# A nanobody against the UPF0102 protein DRQ44_16595

The target is DRQ44_16595, a UPF0102 protein from Pseudomonadota. Its binding site combines a helix face, neighboring strands and loops, and the C-terminal tail.

Target sequence: MEAAHLKQGEDAEAACSRYLKSQGLKLLTSNFSCRLGEIDIIMLDKNMLVFVEVRFRKNNNFGGGLESITAAKQRKLRNTAELYLQQNRQYENARFDVVAMSGNTQTRLGKQQYTFDWIKNAF

Starting nanobody (VHH): QLQLVESGGGLVQAGGSMRLSCAASGSIIGYRVGWHRQAPGKQRELVAAIYRRFLKFDDSVKGRFTISRDNTKNTVYLQMNSLKVEDTAVYYCARTDVDDPSKTYWGQGTQVTVSS

This is the structural model for those sequences.
Amino acid sequence: MEAAHLKQGEDAEAACSRYLKSQGLKLLTSNFSCRLGEIDIIMLDKNMLVFVEVRFRKNNNFGGGLESITAAKQRKLRNTAELYLQQNRQYENARFDVVAMSGNTQTRLGKQQYTFDWIKNAF
Amino acid sequence: QLQLVESGGGLVQAGGSMRLSCAASGSIIGYRVGWHRQAPGKQRELVAAIYRRFLKFDDSVKGRFTISRDNTKNTVYLQMNSLKVEDTAVYYCARTDVDDPSKTYWGQGTQVTVSS
């Protein structure tokens, strides 16, 4: 039986964007990319620009689910974010958040359900 | 050797405001600079930091504190508004190399006391 259109085949990044919007953030850009790297989601939290990295947990147990972003990845994210800021000079300051997503549990209605762990100011 | 000197601490009533300054004896350009605090019997915790245009705040101070710097004066500022008794602590300035966090310089600290 087919579930609602949006929950089957839904991109995890799109689900994360909807979650963050429900928490009061405004979506500015998805999948910002340049030669320095890419940023999954860019949001606005009132006057604060938020660069969001979306991560999937491979195993949602205590020993396997929470991995920090490497220093090299953080550097790429900062360099890419700095280019975005140069192109959008109306924003003075920014932060980095991580959203760890887990679970692909379908409900009785066949809807896809994610769990979100939102880590503000991750790095 | 780099030295960091905090100033601006003192006694303030809850709901009040206070501004801390941290003067560095050398350049802060290219480094993460910011503030940590340690309340009696607690571990030192991050309050706010700035690296380039990227900010990091502890959740307990978000919306109440702001951080800024003046690279020409090698000085970092913490503006603290809507102060709560829970903000009472010794506040330490820090300069950290983001590529090697073991290379962190600390100030001697300045006491902030928020009375009810």

Every structure and every effect on binding described here is computed, not measured. Residues are numbered sequentially along each chain, without an antibody scheme. Each step mutates the running best nanobody, initially the starting design, and only improvements are carried forward.

## CDR2 between the helix and the strand

What happens when CDR2 takes the mutation Arg53Phe?

Predicted affinity falls. Arg53 lies against target Leu85, hydrogen-bonds to the backbone of target Tyr91 and Glu92, and pairs its own backbone with target Ala94. A phenyl ring cannot replace side-chain hydrogen bonds, which may be why this variant has no reliable placement.

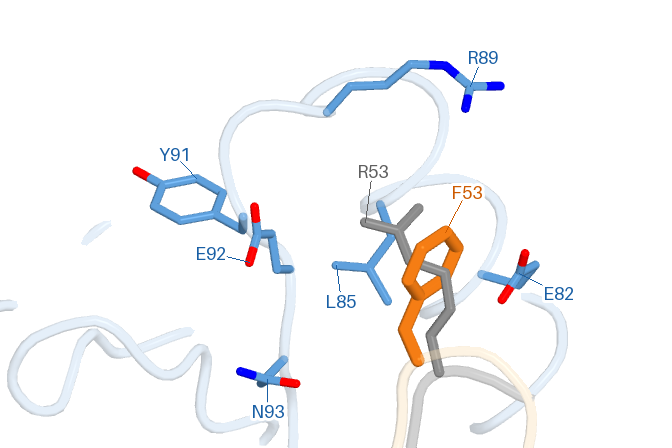
Arg53Phe, with the old side chain gray, the new one orange, and target residues including Leu85, Tyr91 and Glu92 blue. Only one of the repeated predictions is pictured each time, with dashes for its possible hydrogen bonds; the text goes by what most predictions agree on, which may be fewer bonds.

How does Leu55Thr, two positions along, fare?

It is predicted to be strongly deleterious. Leu55 touches target Asn93 and shares a backbone hydrogen bond with target Ala94. Threonine is shorter, polar and branched near the backbone, so it may fit poorly there; its contacts are uncertain.

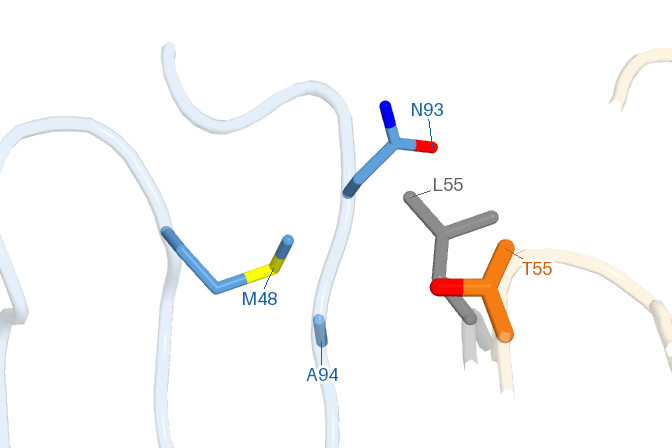
Leu55Thr beside target Met48, Asn93 and Ala94.

What comes of combining Arg32Gln in CDR1 with Tyr51Arg and Phe57Ser in CDR2?

Predicted affinity falls sharply, and no dependable complex emerges. Arg32 has no steady contact, Tyr51 rests against target Arg78, and Phe57 bonds through its backbone to target Asn121. Repulsion between the new arginine and Arg78 is plausible, but the mutations cannot be judged separately.

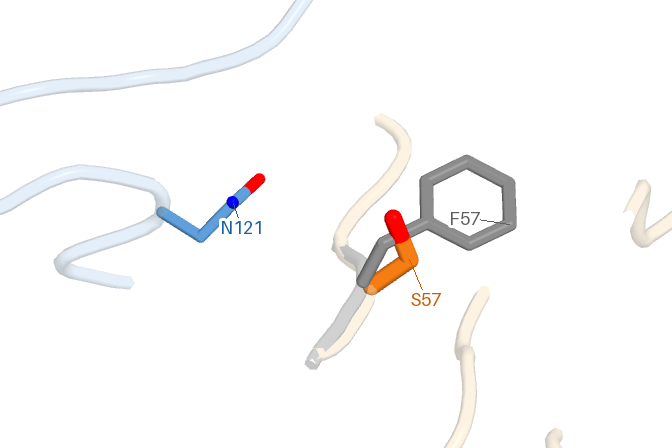
Phe57Ser near target Asn121, with the variant overlaid on the earlier design's pose.

What does Phe54Asn do in the middle of CDR2?

This mutation is predicted to be highly deleterious. Phe54 nestles among target Arg78, Ala81, Glu82 and Leu85 on the helix and Phe96 on the strand. A small polar amide probably cannot replace that ring, and the nanobody's position becomes uncertain.

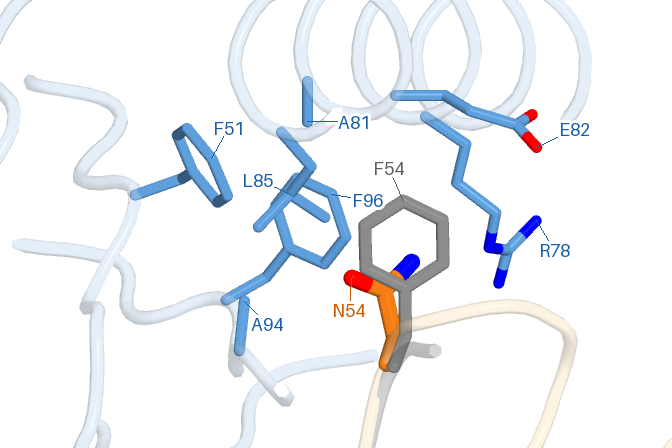
Phe54Asn, overlaid on the earlier pose, among target residues including Ala81, Leu85 and Phe96.

How does the isomer swap Leu55Ile compare with the running best?

Predicted affinity falls steeply, with no trustworthy placement. Isoleucine keeps leucine's hydrophobicity but branches early, like threonine. The fit beside target Asn93 and Ala94 therefore seems to depend on shape.

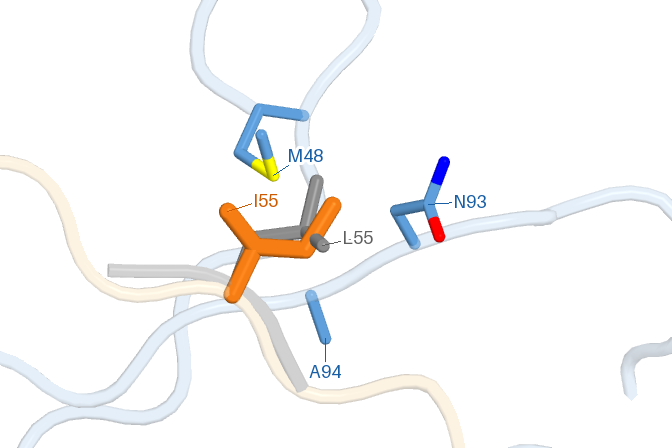
Leu55Ile beside target Met48, Asn93 and Ala94.

What follows from Arg52Lys and Arg53Phe, together with Val98Pro in CDR3?

The trio is predicted to be strongly deleterious. Arg52 forms a salt bridge with target Glu82, while Val98 has no regular partner. Lysine may reproduce that bridge poorly just as position 53 gives up its side-chain hydrogen bonds, but the new complex is too uncertain to tell.

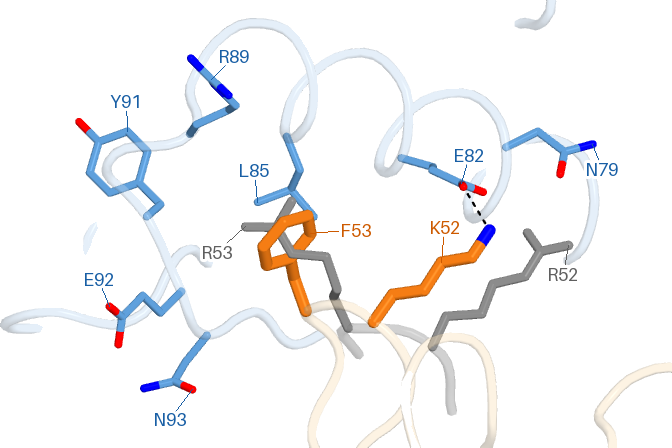
Arg52Lys and Arg53Phe near target Glu82, Leu85, Tyr91 and Glu92.

What is the effect of exchanging aromatic rings with Phe54Trp?

Predicted affinity falls a long way, and the binding mode is unresolved. The space between the target helix and Phe96 may be too tight for an indole. Aromatic character alone appears insufficient.

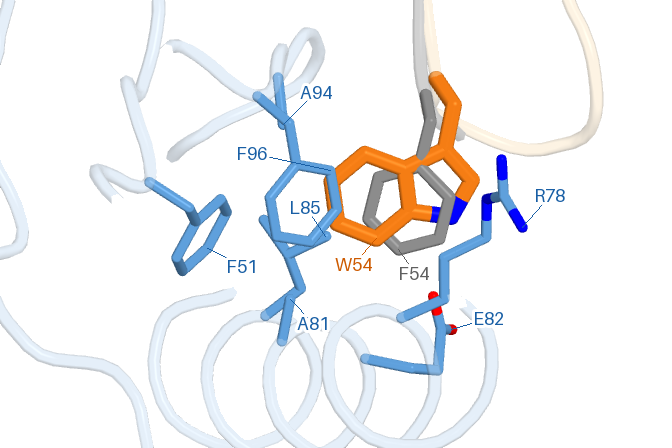
Phe54Trp amid target Arg78, Ala81, Glu82, Leu85 and Phe96.

Where does Arg52Gln leave the design?

It is predicted to be severely deleterious. Glutamine can hydrogen-bond but lacks the charge for a salt bridge with target Glu82. No clear complex forms in the model, suggesting that the arginine helps hold CDR2 against the helix.

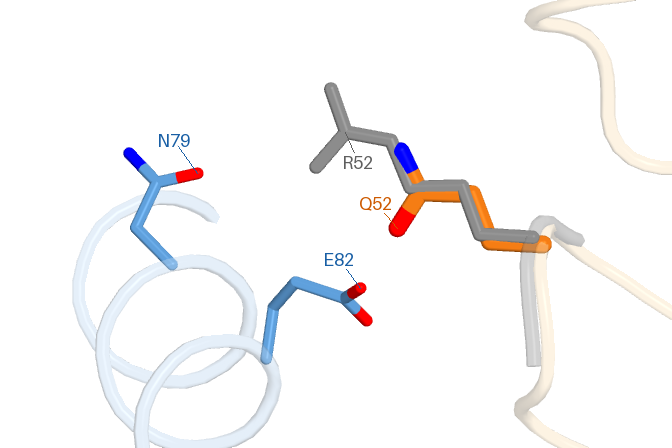
Arg52Gln near target Asn79 and Glu82.

How do Arg32Ile, Arg53Tyr and Leu55Ser perform together?

Predicted affinity falls heavily, leaving the new contacts unknown. Serine removes most of the side chain beside target Asn93, and tyrosine may miss arginine's bonds to the target loop. Either would fit earlier steps, though neither is isolated here.

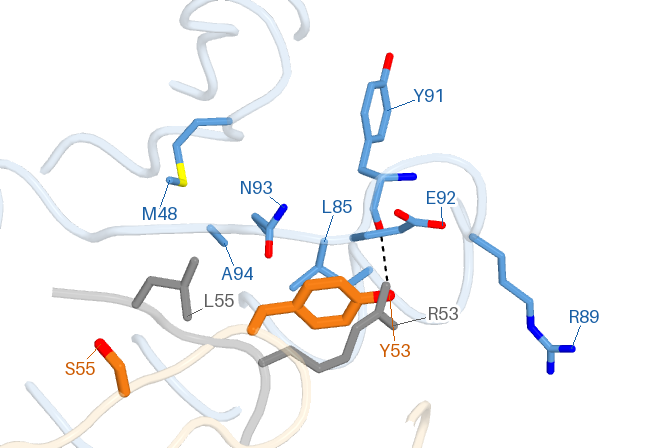
Arg53Tyr and Leu55Ser with target Leu85, Glu92, Asn93 and Ala94.

And what if Arg32Ile accompanies Phe54Tyr and Lys56Asn?

The set is predicted to be very deleterious, and cannot be placed reliably. Tyrosine adds a hydroxyl that may be hard to bury near target Phe96, while asparagine shortens the side chain touching target Asn121. Their shares of the loss are unknown.

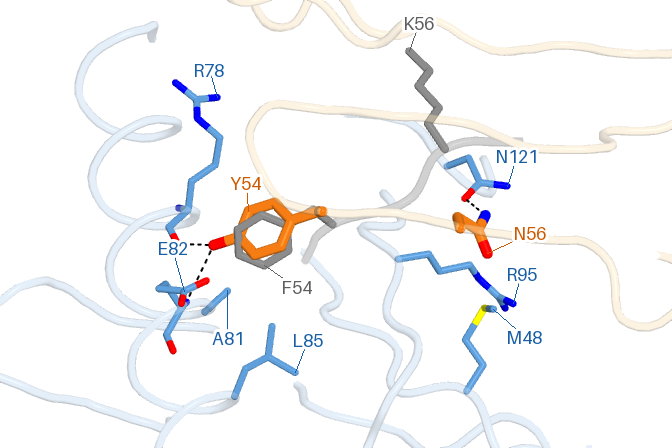
Phe54Tyr and Lys56Asn with target Arg78, Ala81, Leu85 and Asn121.

## CDR1, CDR3 and their CDR2 neighbors

What does lengthening a CDR3 acid with Asp99Glu do?

It is predicted to be neutral. Either acid forms a salt bridge with target Arg75, so this contact seems to tolerate extra length. Binder Leu55 also gains contact with target Met48, but the starting design remains the running best.

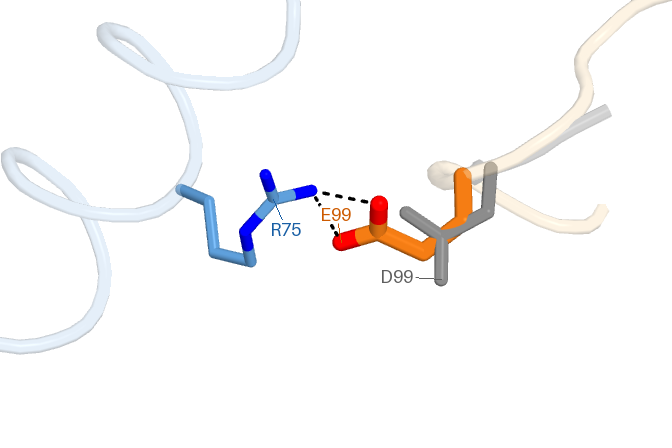
Asp99Glu opposite target Arg75.

What results from Arg32His, Tyr51Arg and Arg53Gly?

Predicted affinity falls sharply, without a credible docking arrangement. Glycine removes the side chain that meets target Leu85 and may loosen CDR2, while position 51 again brings positive charge toward target Arg78. Both are possible causes.

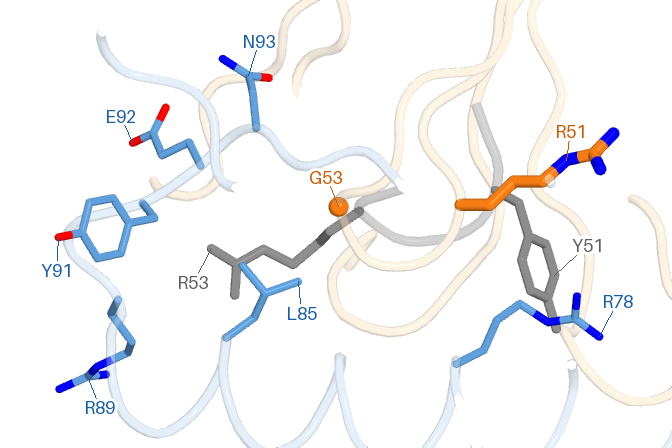
Tyr51Arg and Arg53Gly near target Arg78, Leu85 and Tyr91.

What results from Arg32Tyr, Arg53Phe and Val98Pro?

Predicted affinity rises greatly, and all three enter the running best. Where Arg32 had no steady partner, Tyr32 lies against the target's terminal Phe123 and hydrogen-bonds to its backbone. Phe53 keeps the contacts with target Leu85 and Ala94 but loses those to Tyr91 and Glu92. Pro98 only grazes target Gln74 and Arg78.

Elsewhere, binder Leu55 reaches target Met48, binder Asp59 gains a salt bridge with target Lys120, and binder Asp99 settles against target Arg75. Binder Lys62 is no longer near the like-charged Lys120, while binder Phe54 loses touch with target Leu85.

An added anchor at Tyr32 is an attractive explanation, since the other two mutations appeared earlier in deleterious variants. It is never tested alone, however, so the gain belongs to the combination.

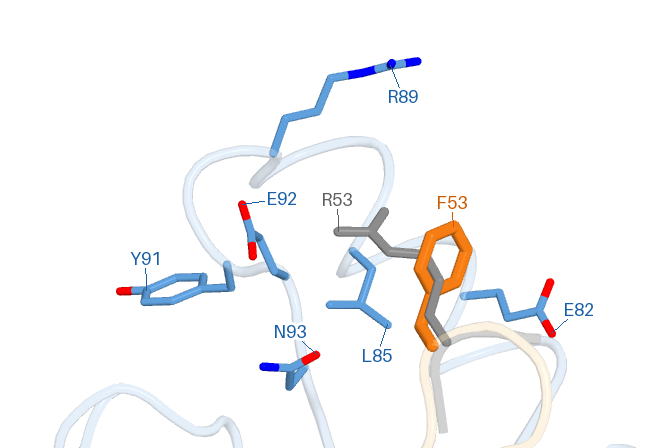
Arg53Phe with target Glu82, Leu85, Tyr91 and Glu92.

## Across the helix, strand and tail

On this new background, how do Tyr32Asp, Tyr51Ile and Phe54Met fare?

They are predicted to be strongly deleterious together, and the interface becomes uncertain. Each removes an aromatic ring, from beside target Phe123, Arg78 and Phe96 respectively. Lost packing is a likely cause, though it cannot be assigned to one position.

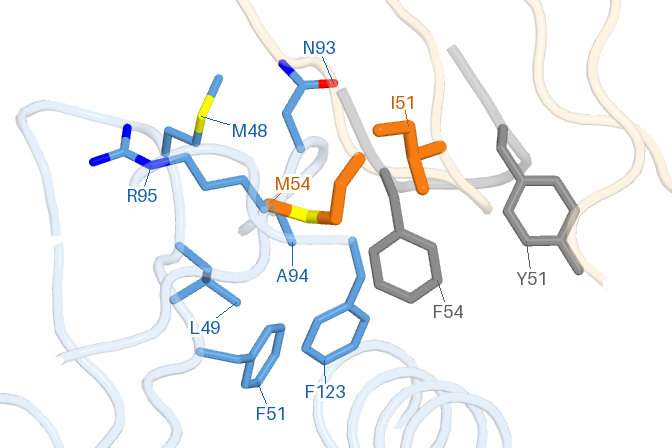
Tyr51Ile and Phe54Met, overlaid on the earlier pose, with target Met48, Phe51, Ala94 and Phe123.

What happens with Arg52Ser, Phe57Arg and Asp99Leu?

Predicted affinity falls steeply, with no settled binding mode. Serine cannot keep the salt bridge to target Glu82, nor leucine those that Asp99 now makes with target Arg75 and Arg78. Losing charge pairing along the helix probably matters; the effect of arginine near target Asn121 is unclear.

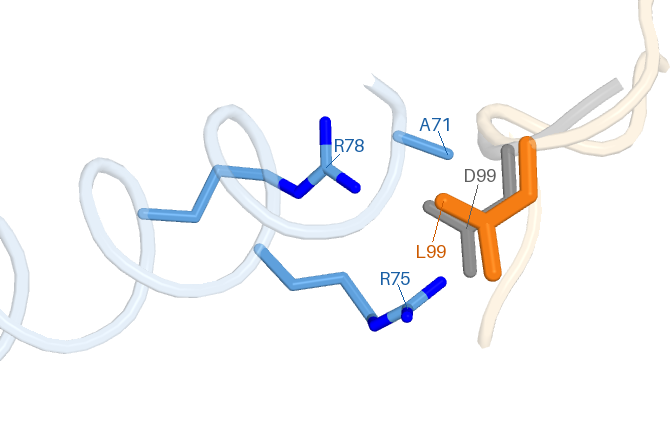
Asp99Leu, overlaid on the earlier pose, near target Ala71, Arg75 and Arg78.

How does the design respond to Leu55Phe?

The mutation is predicted to be highly deleterious. Yet Phe55 retains the contacts with target Met48 and Asn93 and the backbone bond to Ala94, and binder Phe54 gains packing against target Phe51 and Leu85. The local contacts do not explain the loss. A shift at target Lys120 may contribute, as it loses its bridge to binder Asp59 and again lies near binder Lys62.

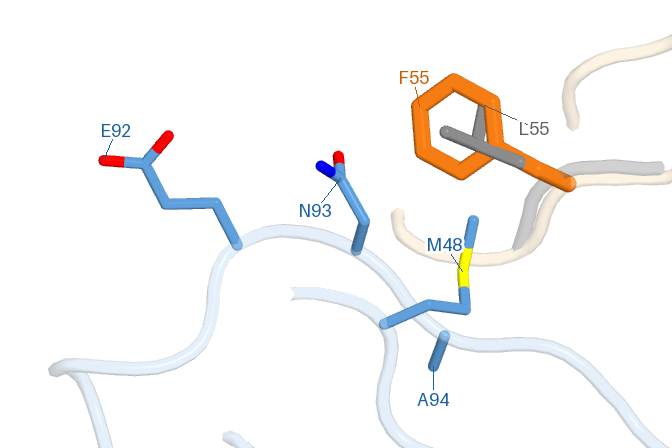
Leu55Phe beside target Met48, Glu92, Asn93 and Ala94.

What does Phe54Glu do?

Predicted affinity falls drastically, and the variant has no dependable orientation. Glutamate would put a charge among target Ala81, Ala94 and Phe96, close to the acidic Glu82. Burying it while losing the ring is probably costly.

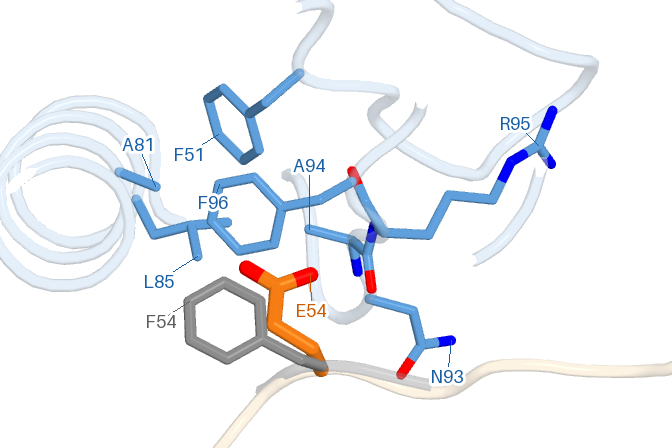
Phe54Glu, overlaid on the earlier pose, among target Ala81, Leu85, Ala94 and Phe96.

What does Phe57Ser do by itself?

It is predicted to be beneficial and joins the running best. The hydrogen bond to target Asn121 uses the binder's backbone, so serine preserves it, and binder Phe53 gains contact with target Glu82. Removing a ring with no steady packing partner may let CDR2 settle, although the contacts explain little of the gain. Its earlier appearance with Arg32Gln and Tyr51Arg shows that a deleterious combination can include a mutation that helps in another setting.

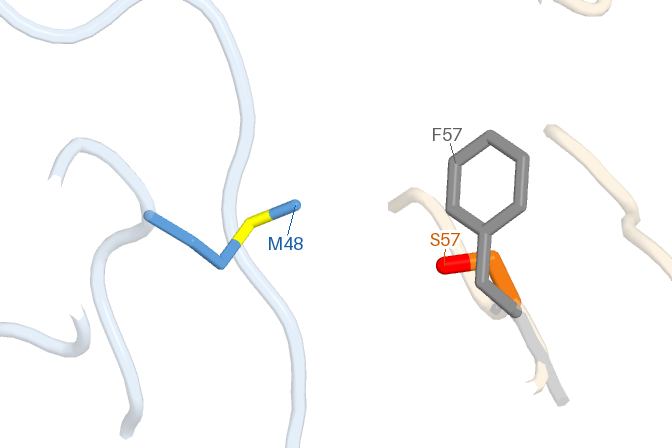
Phe57Ser with target Met48.

## The whole interface

The best design overall carries Arg32Tyr, Arg53Phe, Phe57Ser and Val98Pro. Its modelled interface is confident, and its predicted affinity is far above that of the start.

Final sequence: QLQLVESGGGLVQAGGSMRLSCAASGSIIGYYVGWHRQAPGKQRELVAAIYRFFLKSDDSVKGRFTISRDNTKNTVYLQMNSLKVEDTAVYYCARTDPDDPSKTYWGQGTQVTVSS

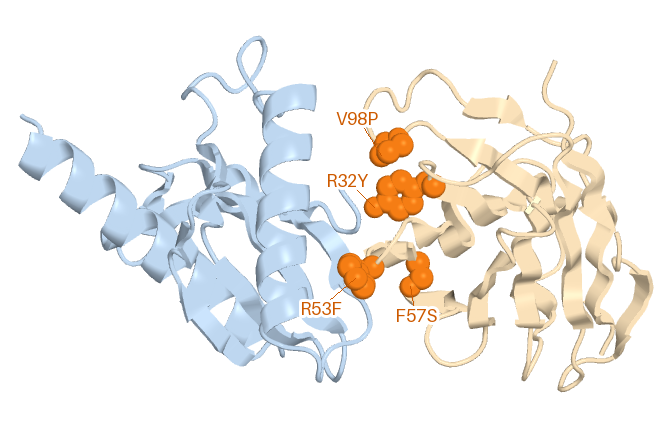
The final complex, with the target pale blue, the binder pale orange, and side chains that differ from the start as orange spheres.

The predictions favor a binder whose CDR2 carries the interface. That means phenylalanine at 54 between the target's helix and strand, leucine at 55 beside target Met48 and Asn93, and backbone bonds from positions 53 and 55 to target Ala94. Around this core they favor complementary charges: binder Arg52 with target Glu82, an acid at 99 with target Arg75, and binder Asp59 and Lys62 with target Lys120 and Asp45 respectively. Binder Tyr51 stays against target Arg78, though it is never varied alone. Tyr32, reaching target Phe123, is favored as a set with Phe53 and Pro98, and a small serine suits position 57, where the backbone makes the contact.

The predictions argue against polar, charged or larger residues at binder position 54, early branching or a ring at 55, removing the charge at 52, and introducing Phe53 on its own.